# Designing a minibinder against a DinB-like domain-containing protein

Our target was a DinB-like domain-containing protein from Bacteroidota.

Target sequence: MNTEIQSIIHRIENVNNGEPWFGRAVFSIMDEVDSATAFEKPAGAPHSLIELLYHMITWADFTLKRLEKDIITDLKAAEELDWRKIDPKQHSWKKGLKEFKTIHKKIITLLKKKGDAFLNEKVDYRKYNYRFLLNGMIEHTIYHLGQVAYLNKMLS

Starting minibinder: QPYINLSIRGMSRMLEEIAKKHPELYKKLDKVDEKSVQQMLNDAEKAAQLGFTPEERAIVREFALAQ

A model of the two together, with the target as the first chain:
């Protein structure tokens, strides 16, 4: 009986695409963002919507790579993409949101193959476990969703 | 000797770099919890108790200071 990891999977699904306690799911709010306004950076804002999206992609992808037991240099590579320079020929809201959703689908698929004992395993080359990593990803998504929702209202 | 206190991210960067350049030293560090790694960085006697030579500790400190 893998109650804790099933609870984590359900929380990812519910926060992203269900009925979270705080109201509207992450993907529902992000689906409302207009592709053209995603590049706008109002006066005083440190980041545009598209910068926030690709920042969230970087750290969701970091989490996926840790679950896949990817190469040891992955943190440094993620840090190089922490606040990547946006190029409209490579980056768009529609493309990025599709990528973000795909990363989470892959994460959930991998987690469904795991039991609760996995959550206590140390992440390779880290001094923290998978419980910490996964909860951190969920927290990071919610944190930046607040920024996305607020900024999108300002730009509307 | 400068006092070292690594963030979660700093510890991770250090461990990645040591694993790449000093894989046998990494294997020793891998067996030690985060608190003990922080302690040995600042306490040579603690490092010896954990089984690290002065040379090994100096290498770990070098990588930690680069963070």
């Amino acid at each position: 009986m893998n109650t804790e990891i099933q609870s984590i999977i359900h929380r990812i699904e519910n926060v992203n695409n269900g009925e979270p306690w705080f109201g509207r799911a992450v993907f529902s709010i992000m689906d409302e963002v207009d592709s053209a306004t995603a590049f706008e950076k109002p006066a005083g804002a440190p980041h545009s919507l598209i910068e926030l999206l690709y920042h969230m992609i970087t750290w969701a992808d970091f989490t996926l790579k840790r679950l896949e037991k990817d190469i040891i240099t992955d943190l440094k590579a993620a840090e190089e993409l922490d606040w990547r320079k946006i190029d409209p020929k490579q980056h768009s809201w529609k493309k990025g949101l599709k990528e973000f959703k795909t990363i989470h689908k892959k994460i959930i698929t991998l987690l469904k193959k795991k039991g609760d004992a996995f959550l206590n395993e140390k992440v390779d080359y880290r001094k923290y476990n998978y419980r910490f990593l996964l909860n951190g990803m969920i927290e990071h998504t919610i944190y930046h969703l607040g920024q996305v929702a607020y900024l999108n209202k300002m730009l509307s | 000797q400068p006092y070292i206190n690594l963030s979660i991210r700093g510890m991770s960067r250090m461990l990645e770099e040591i694993a790449k350049k000093h894989p046998e030293l990494y294997k020793k560090l891998d067996k030690v919890d985060e608190k003990s790694v922080q302690q040995m960085l600042n306490d040579a006697e603690k490092a010896a108790q954990l089984g690290f030579t002065p040379e090994e500790r100096a290498i770990v400190r070098e990588f930690a200071l680069a963070q």

Every structure and binding outcome here was computed, and none was measured.

## Trial 1

We began with p.Ala19Val, which was predicted to be affinity-neutral. Alanine, in the binder's first helix, rested against the target's Tyr125, and the larger valine did the same. With no new partner gained, the starting sequence remained the working design.

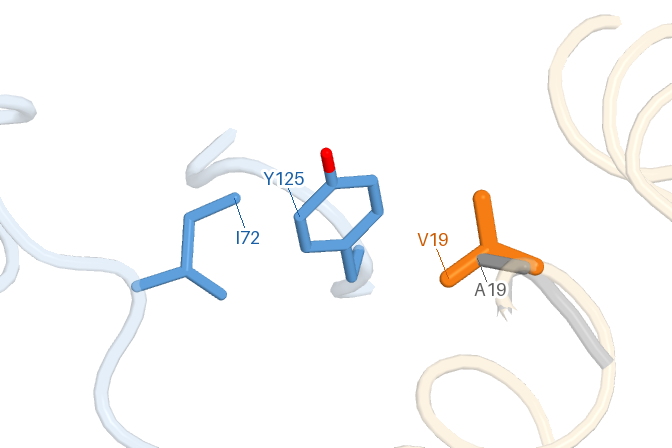
Substitution p.Ala19Val near Ile72 and Tyr125, with the old side chain gray, the new one orange and target residues blue. Only one of the repeated predictions is pictured each time, with dashes for its possible hydrogen bonds; some don't hold up in repeat predictions, and the text doesn't count them.

## Trial 2

For p.Glu34Pro, the predicted affinity class was severely compromised. Glu34, in helix 3, had leaned on the target's Lys127, but the variant had no reliable bound structure. Proline's rigid ring may have distorted the backbone there. We kept glutamate.

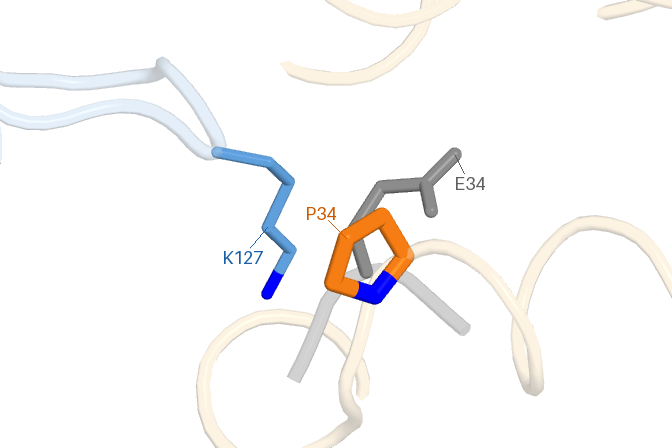
Substitution p.Glu34Pro beside target Lys127.

## Trial 3

Given p.Val32Arg/p.Glu34Asp, modelled binding dropped steeply. Both original residues had met the target's Lys127, Val32 through a backbone hydrogen bond from its loop and Glu34 through packing. The variant could not be placed with confidence, and we could not blame either substitution individually. Neither was kept.

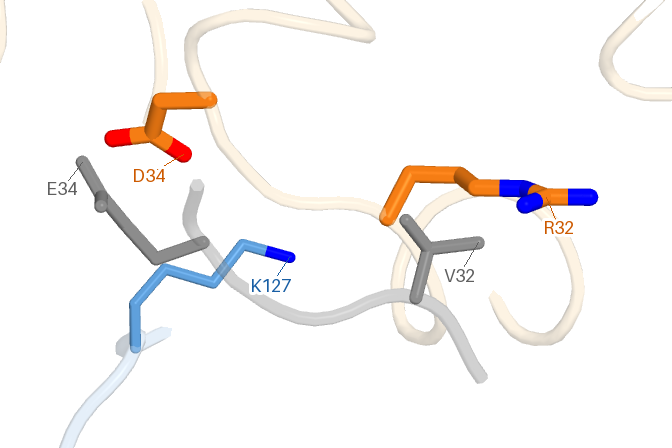
Substitutions p.Val32Arg/p.Glu34Asp with target Lys127.

## Trial 4

The prediction for p.Lys46Leu was affinity-reducing. Neither residue at this helix 4 position touched the target consistently. Elsewhere, binder Ser12 gained a hydrogen bond to target Arg126 and binder Glu16 a salt bridge to target Arg66, while binder Leu15 lost its packing against Arg126. These shifts did not readily explain the decline. Lysine stayed.

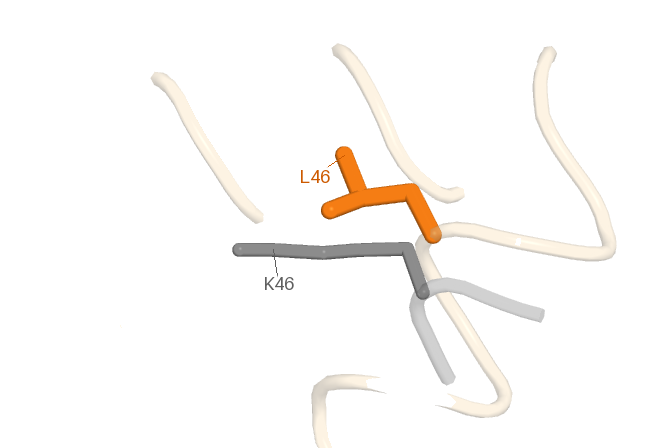
Substitution p.Lys46Leu, with no target residue near enough to draw.

## Trial 5

With p.Ser12Glu/p.Glu16Ala, predicted affinity was badly compromised. In helix 1, Ser12 had touched the target's Arg126. Glu16 had formed a salt bridge with that arginine, packed against target Leu75 and Tyr125, and hydrogen-bonded to the Leu75 backbone. No credible complex emerged. Alanine could make neither polar interaction, a plausible cause, though Glu12 might also have contributed. We discarded the pair.

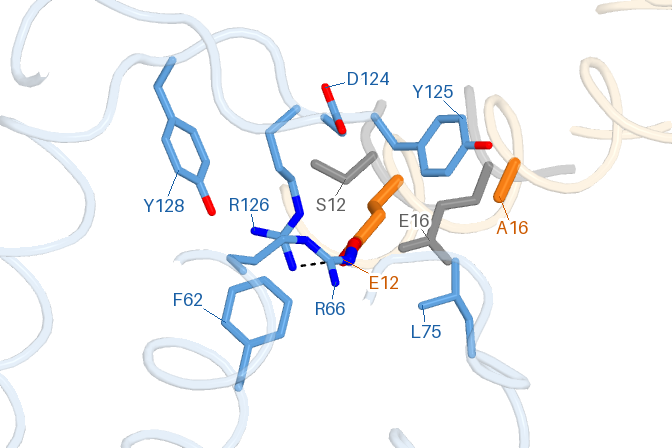
Substitutions p.Ser12Glu/p.Glu16Ala among target residues including Arg66, Leu75, Tyr125 and Arg126.

## Trial 6

Computed binding stayed about level given p.Arg13Tyr. The arginine in helix 1 had lain against target Leu75 and formed a salt bridge with target Glu79. Tyrosine hydrogen-bonded to Glu79 instead and packed against it, Leu75 and neighbouring Lys76, while binder Arg9 lost touch with target Trp59. A positive charge seemed dispensable here, but the working design was unchanged.

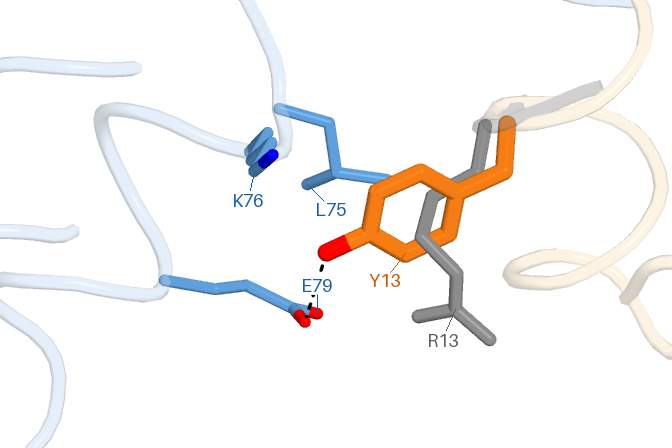
Substitution p.Arg13Tyr with target Leu75, Lys76 and Glu79.

## Trial 7

One helical turn away, p.Arg9Tyr was predicted to be strongly affinity-reducing. Arg9 had packed against the target's Trp59 and paired with its Glu79. Tyrosine gave no trustworthy complex, suggesting that this position depended on arginine's charge or flexible reach more than position 13 did. We retained arginine.

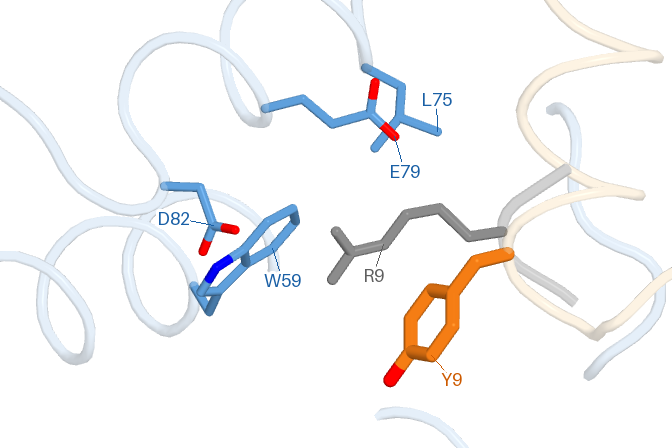
Substitution p.Arg9Tyr with target Trp59, Leu75, Glu79 and Asp82.

## Trial 8

For p.Val60Ile, the predicted affinity class was improved. Neither side chain, in helix 5, made lasting contact with the target, so the interface offered no explanation. Perhaps the extra carbon helped the binder's own packing. Ile60 entered the working design.

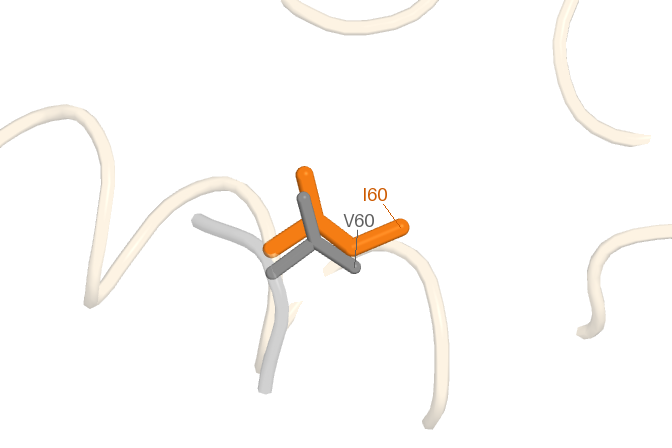
Substitution p.Val60Ile, with no target residue within drawing range.

## Trial 9

Given p.Ser12Asp, modelled binding rose. Serine had simply rested against the target's Arg126. Aspartate preserved that contact, added a salt bridge to the same arginine and hydrogen-bonded to target Tyr128. A short acidic side chain apparently suited this positively charged loop, and we carried Asp12 forward.

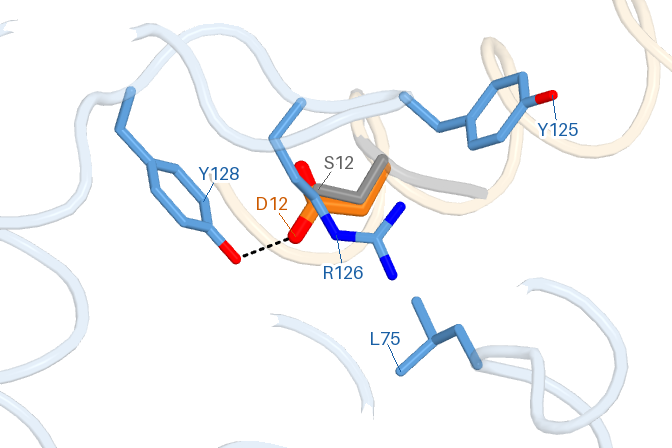
Substitution p.Ser12Asp with target Leu75, Tyr125, Arg126 and Tyr128.

## Trial 10

The computed effect of p.Glu16Tyr was sharply affinity-reducing. Despite lying near the target's like-charged Asp74, glutamate had engaged both Arg126 and the Leu75 backbone. Tyrosine lost those polar links, packing against target Leu75 and Lys76 and hydrogen-bonding to the Lys76 backbone. Binder Arg13 also lost its salt bridge to target Glu79, and binder Lys20 came near the similarly positive Lys76. The new contacts seemingly could not replace the acid, so Glu16 stayed.

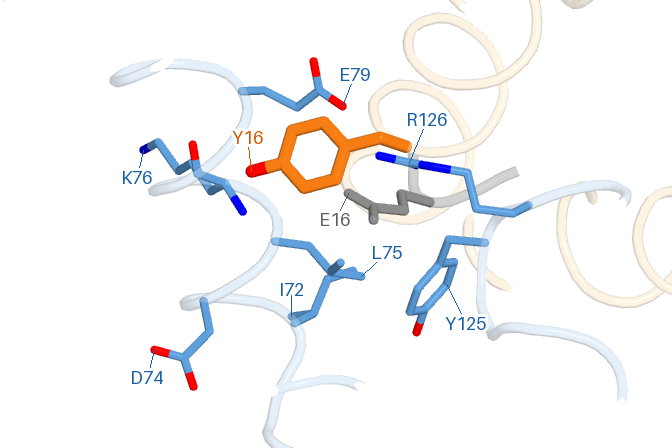
Substitution p.Glu16Tyr among target residues including Asp74, Leu75, Lys76 and Arg126.

## Trial 11

With p.Glu16Arg/p.Glu34Asp, predicted affinity was heavily compromised, and no dependable binding arrangement was found. Arginine put a positive charge where Glu16 had paired with target Arg126, while aspartate shortened the side chain that had touched target Lys127. Repulsion was a reasonable suspect, but the effects could not be separated. Both were dropped.

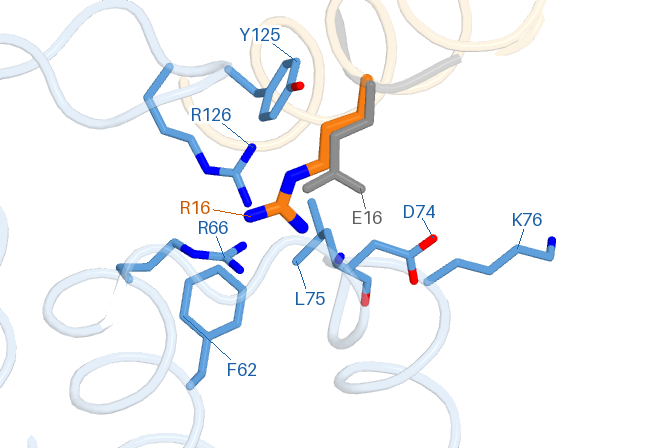
Substitution p.Glu16Arg, with the variant overlaid on the earlier design's pose, near target Arg66, Asp74, Leu75 and Arg126.

## Trial 12

Predicted binding rose given p.Arg13His/p.Ala19Val. Histidine kept arginine's contact with target Leu75 but met target Glu79 through a hydrogen bond, giving up the salt bridge and packing there. Valine, like alanine, sat against target Tyr125. Its earlier neutral result hinted at a role for histidine, but histidine was never tried alone and the background had changed. Both joined the working design.

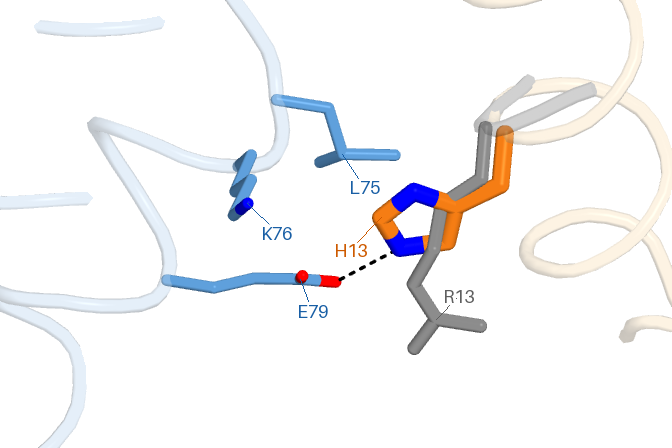
Substitution p.Arg13His with target Leu75, Lys76 and Glu79.

## Trial 13

Next, p.Glu34Phe was predicted to be affinity-reducing. Phenylalanine packed against target Lys127 as glutamate had, but binder Asp12 lost its hydrogen bond to target Tyr128. Packing alone appeared insufficient, and a long acidic side chain may have better suited the lysine's surroundings. We kept Glu34.

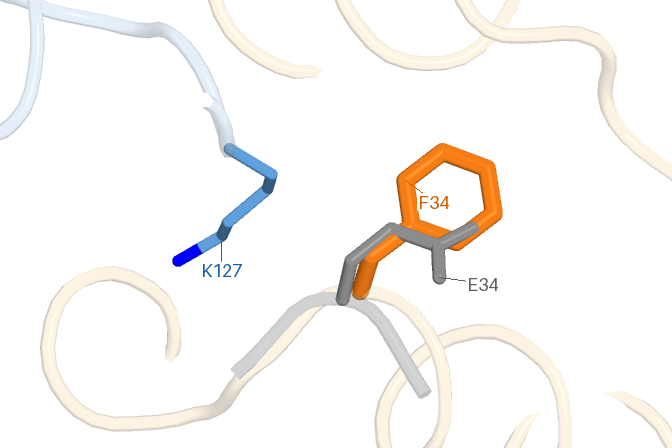
Substitution p.Glu34Phe beside target Lys127.

## Trial 14

For p.Asp12Thr/p.Glu16Asp, the predicted affinity class was severely compromised. Asp12 had engaged target Arg126 and Tyr128, and Glu16 by now formed salt bridges with both target Arg66 and Arg126. The variant had no convincing bound structure. One substitution removed a charge and the other shortened an acid's reach, and either could have mattered. Neither was adopted.

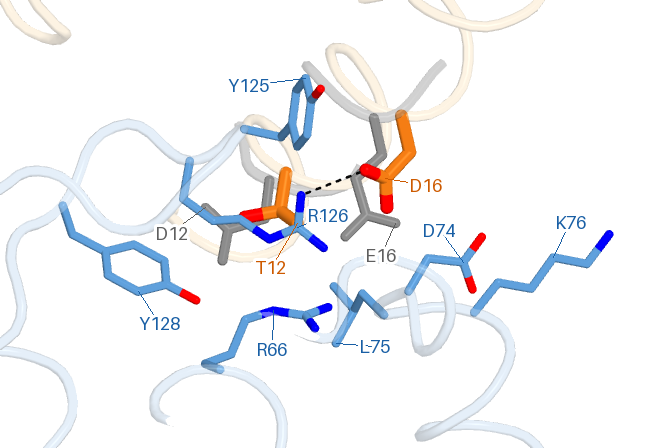
Substitutions p.Asp12Thr/p.Glu16Asp among target residues including Arg66, Leu75, Arg126 and Tyr128.

## Trial 15

Given p.Ile8Ser, computed binding fell a long way. Isoleucine, in helix 1, had nestled against the target's Tyr128 and Phe132, whereas serine held no stable contact. Binder Asp12 also lost its hydrogen bond to Tyr128, although binder Tyr26 gained one to the backbone of target Tyr125. The aromatic patch seemed to need a substantial hydrophobic partner, and isoleucine stayed.

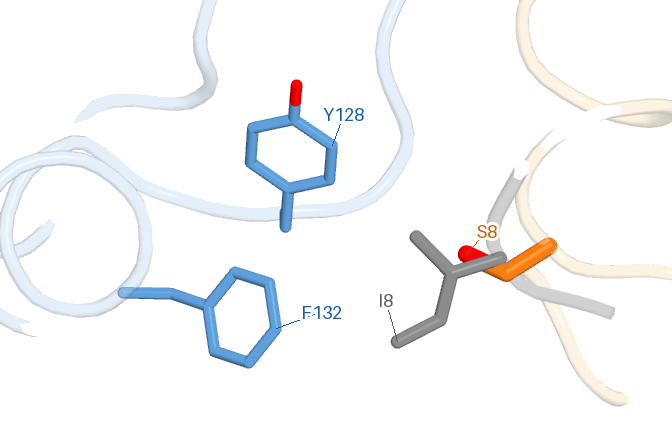
Substitution p.Ile8Ser with target Tyr128 and Phe132.

## Trial 16

The prediction for p.Glu16Leu was strongly affinity-reducing. Leucine touched target Leu75, Lys76 and Glu79, but lacked glutamate's salt bridges and hydrogen bond to the target backbone. Binder Arg9 gained a salt bridge to target Asp82, yet it and binder His13 lost contact with Leu75, and binder Asp12 lost its bond to target Tyr128. As with tyrosine, packing apparently could not stand in for the acid. We retained glutamate.

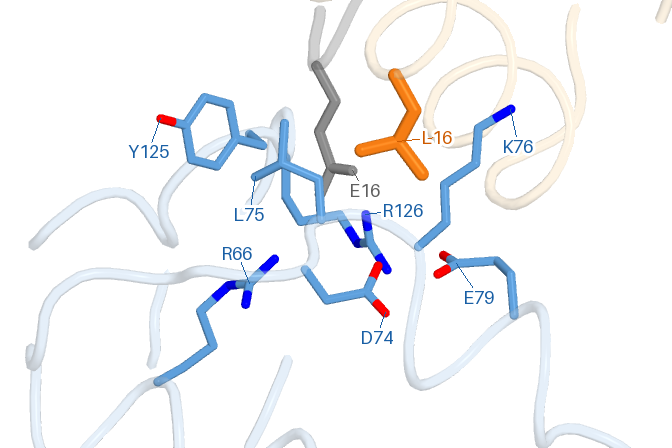
Substitution p.Glu16Leu among target residues including Arg66, Leu75, Lys76, Glu79 and Arg126.

## Trial 17

With p.Arg9Asn/p.His13Tyr, modelled affinity was greatly compromised. Both original residues had touched target Leu75 and engaged target Glu79, but the variant could not be positioned reliably. Tyr13 had been tolerated in an earlier background, so suspicion fell on the loss of Arg9, though this pair could not prove it. The working design stood.

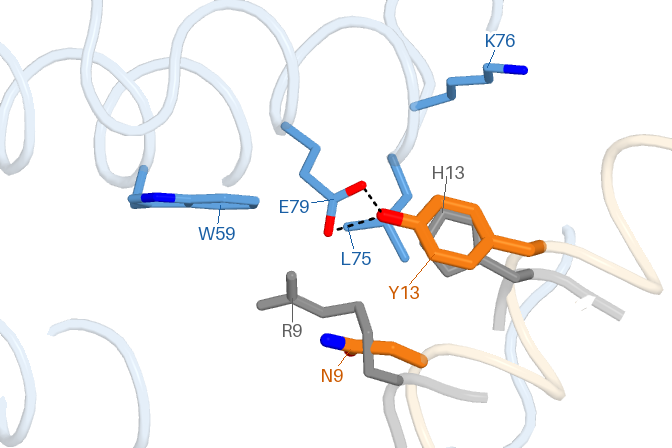
Substitutions p.Arg9Asn/p.His13Tyr with target Trp59, Leu75, Lys76 and Glu79.

## Trial 18

Predicted binding dropped sharply given p.Asp33Ala. This loop aspartate had only grazed the target's Lys127, and alanine made no persistent contact. So small a difference did not explain so large a loss. Aspartate may have shaped the loop or supplied favorable charge, and we kept it.

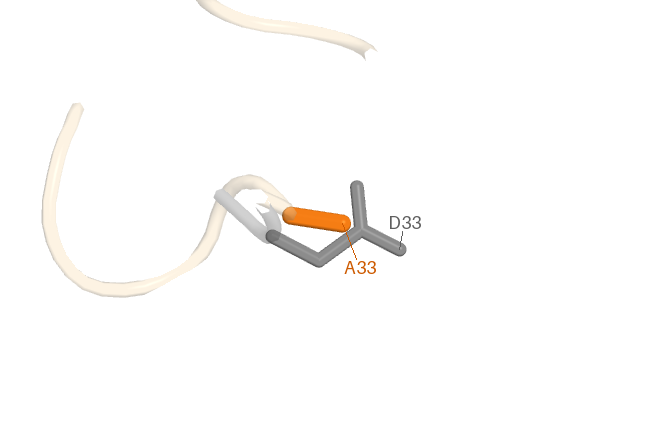
Substitution p.Asp33Ala, with no target residue close enough to show.

## The final design and what the target wants

The best design carried p.Ser12Asp/p.Arg13His/p.Ala19Val/p.Val60Ile. It was predicted to bind far better than the starting sequence, with a confidently modelled interface.

Final sequence: QPYINLSIRGMDHMLEEIVKKHPELYKKLDKVDEKSVQQMLNDAEKAAQLGFTPEERAIIREFALAQ

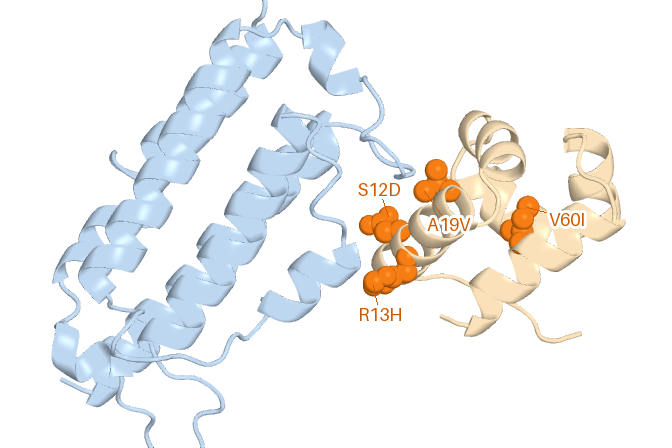
The whole final complex, with the target pale blue, the binder pale orange and side chains that differ from the start as orange spheres.

So what did the predictions favor? Along binder helix 1, they favored hydrophobic Ile8 against target Tyr128 and Phe132, and Arg9 reaching target Glu79. They also favored two acids: Asp12 for target Arg126 and Tyr128, and Glu16 for target Arg66, Arg126 and the Leu75 backbone. Position 13 was more flexible, accepting side chains that touched Leu75 and bonded to Glu79, while alanine or valine served at position 19 against target Tyr125.

The target's Lys127 was another focus, packed against binder Met11, Leu15 and Glu34 and hydrogen-bonded to the backbones of binder Leu29, Asp30 and Val32. Binder Lys20, Tyr26 and Asp30 also met target Asp74, Tyr125 and Lys122, respectively, though these side chains were never varied.

The predictions argued against a small polar residue at position 8, losing Arg9, trading Glu16 for an aromatic or hydrophobic side chain, and proline or phenylalanine at position 34. They also favored Asp33, Lys46 and Ile60 over the alternatives tried, a reminder that residues with little or no target contact could still matter.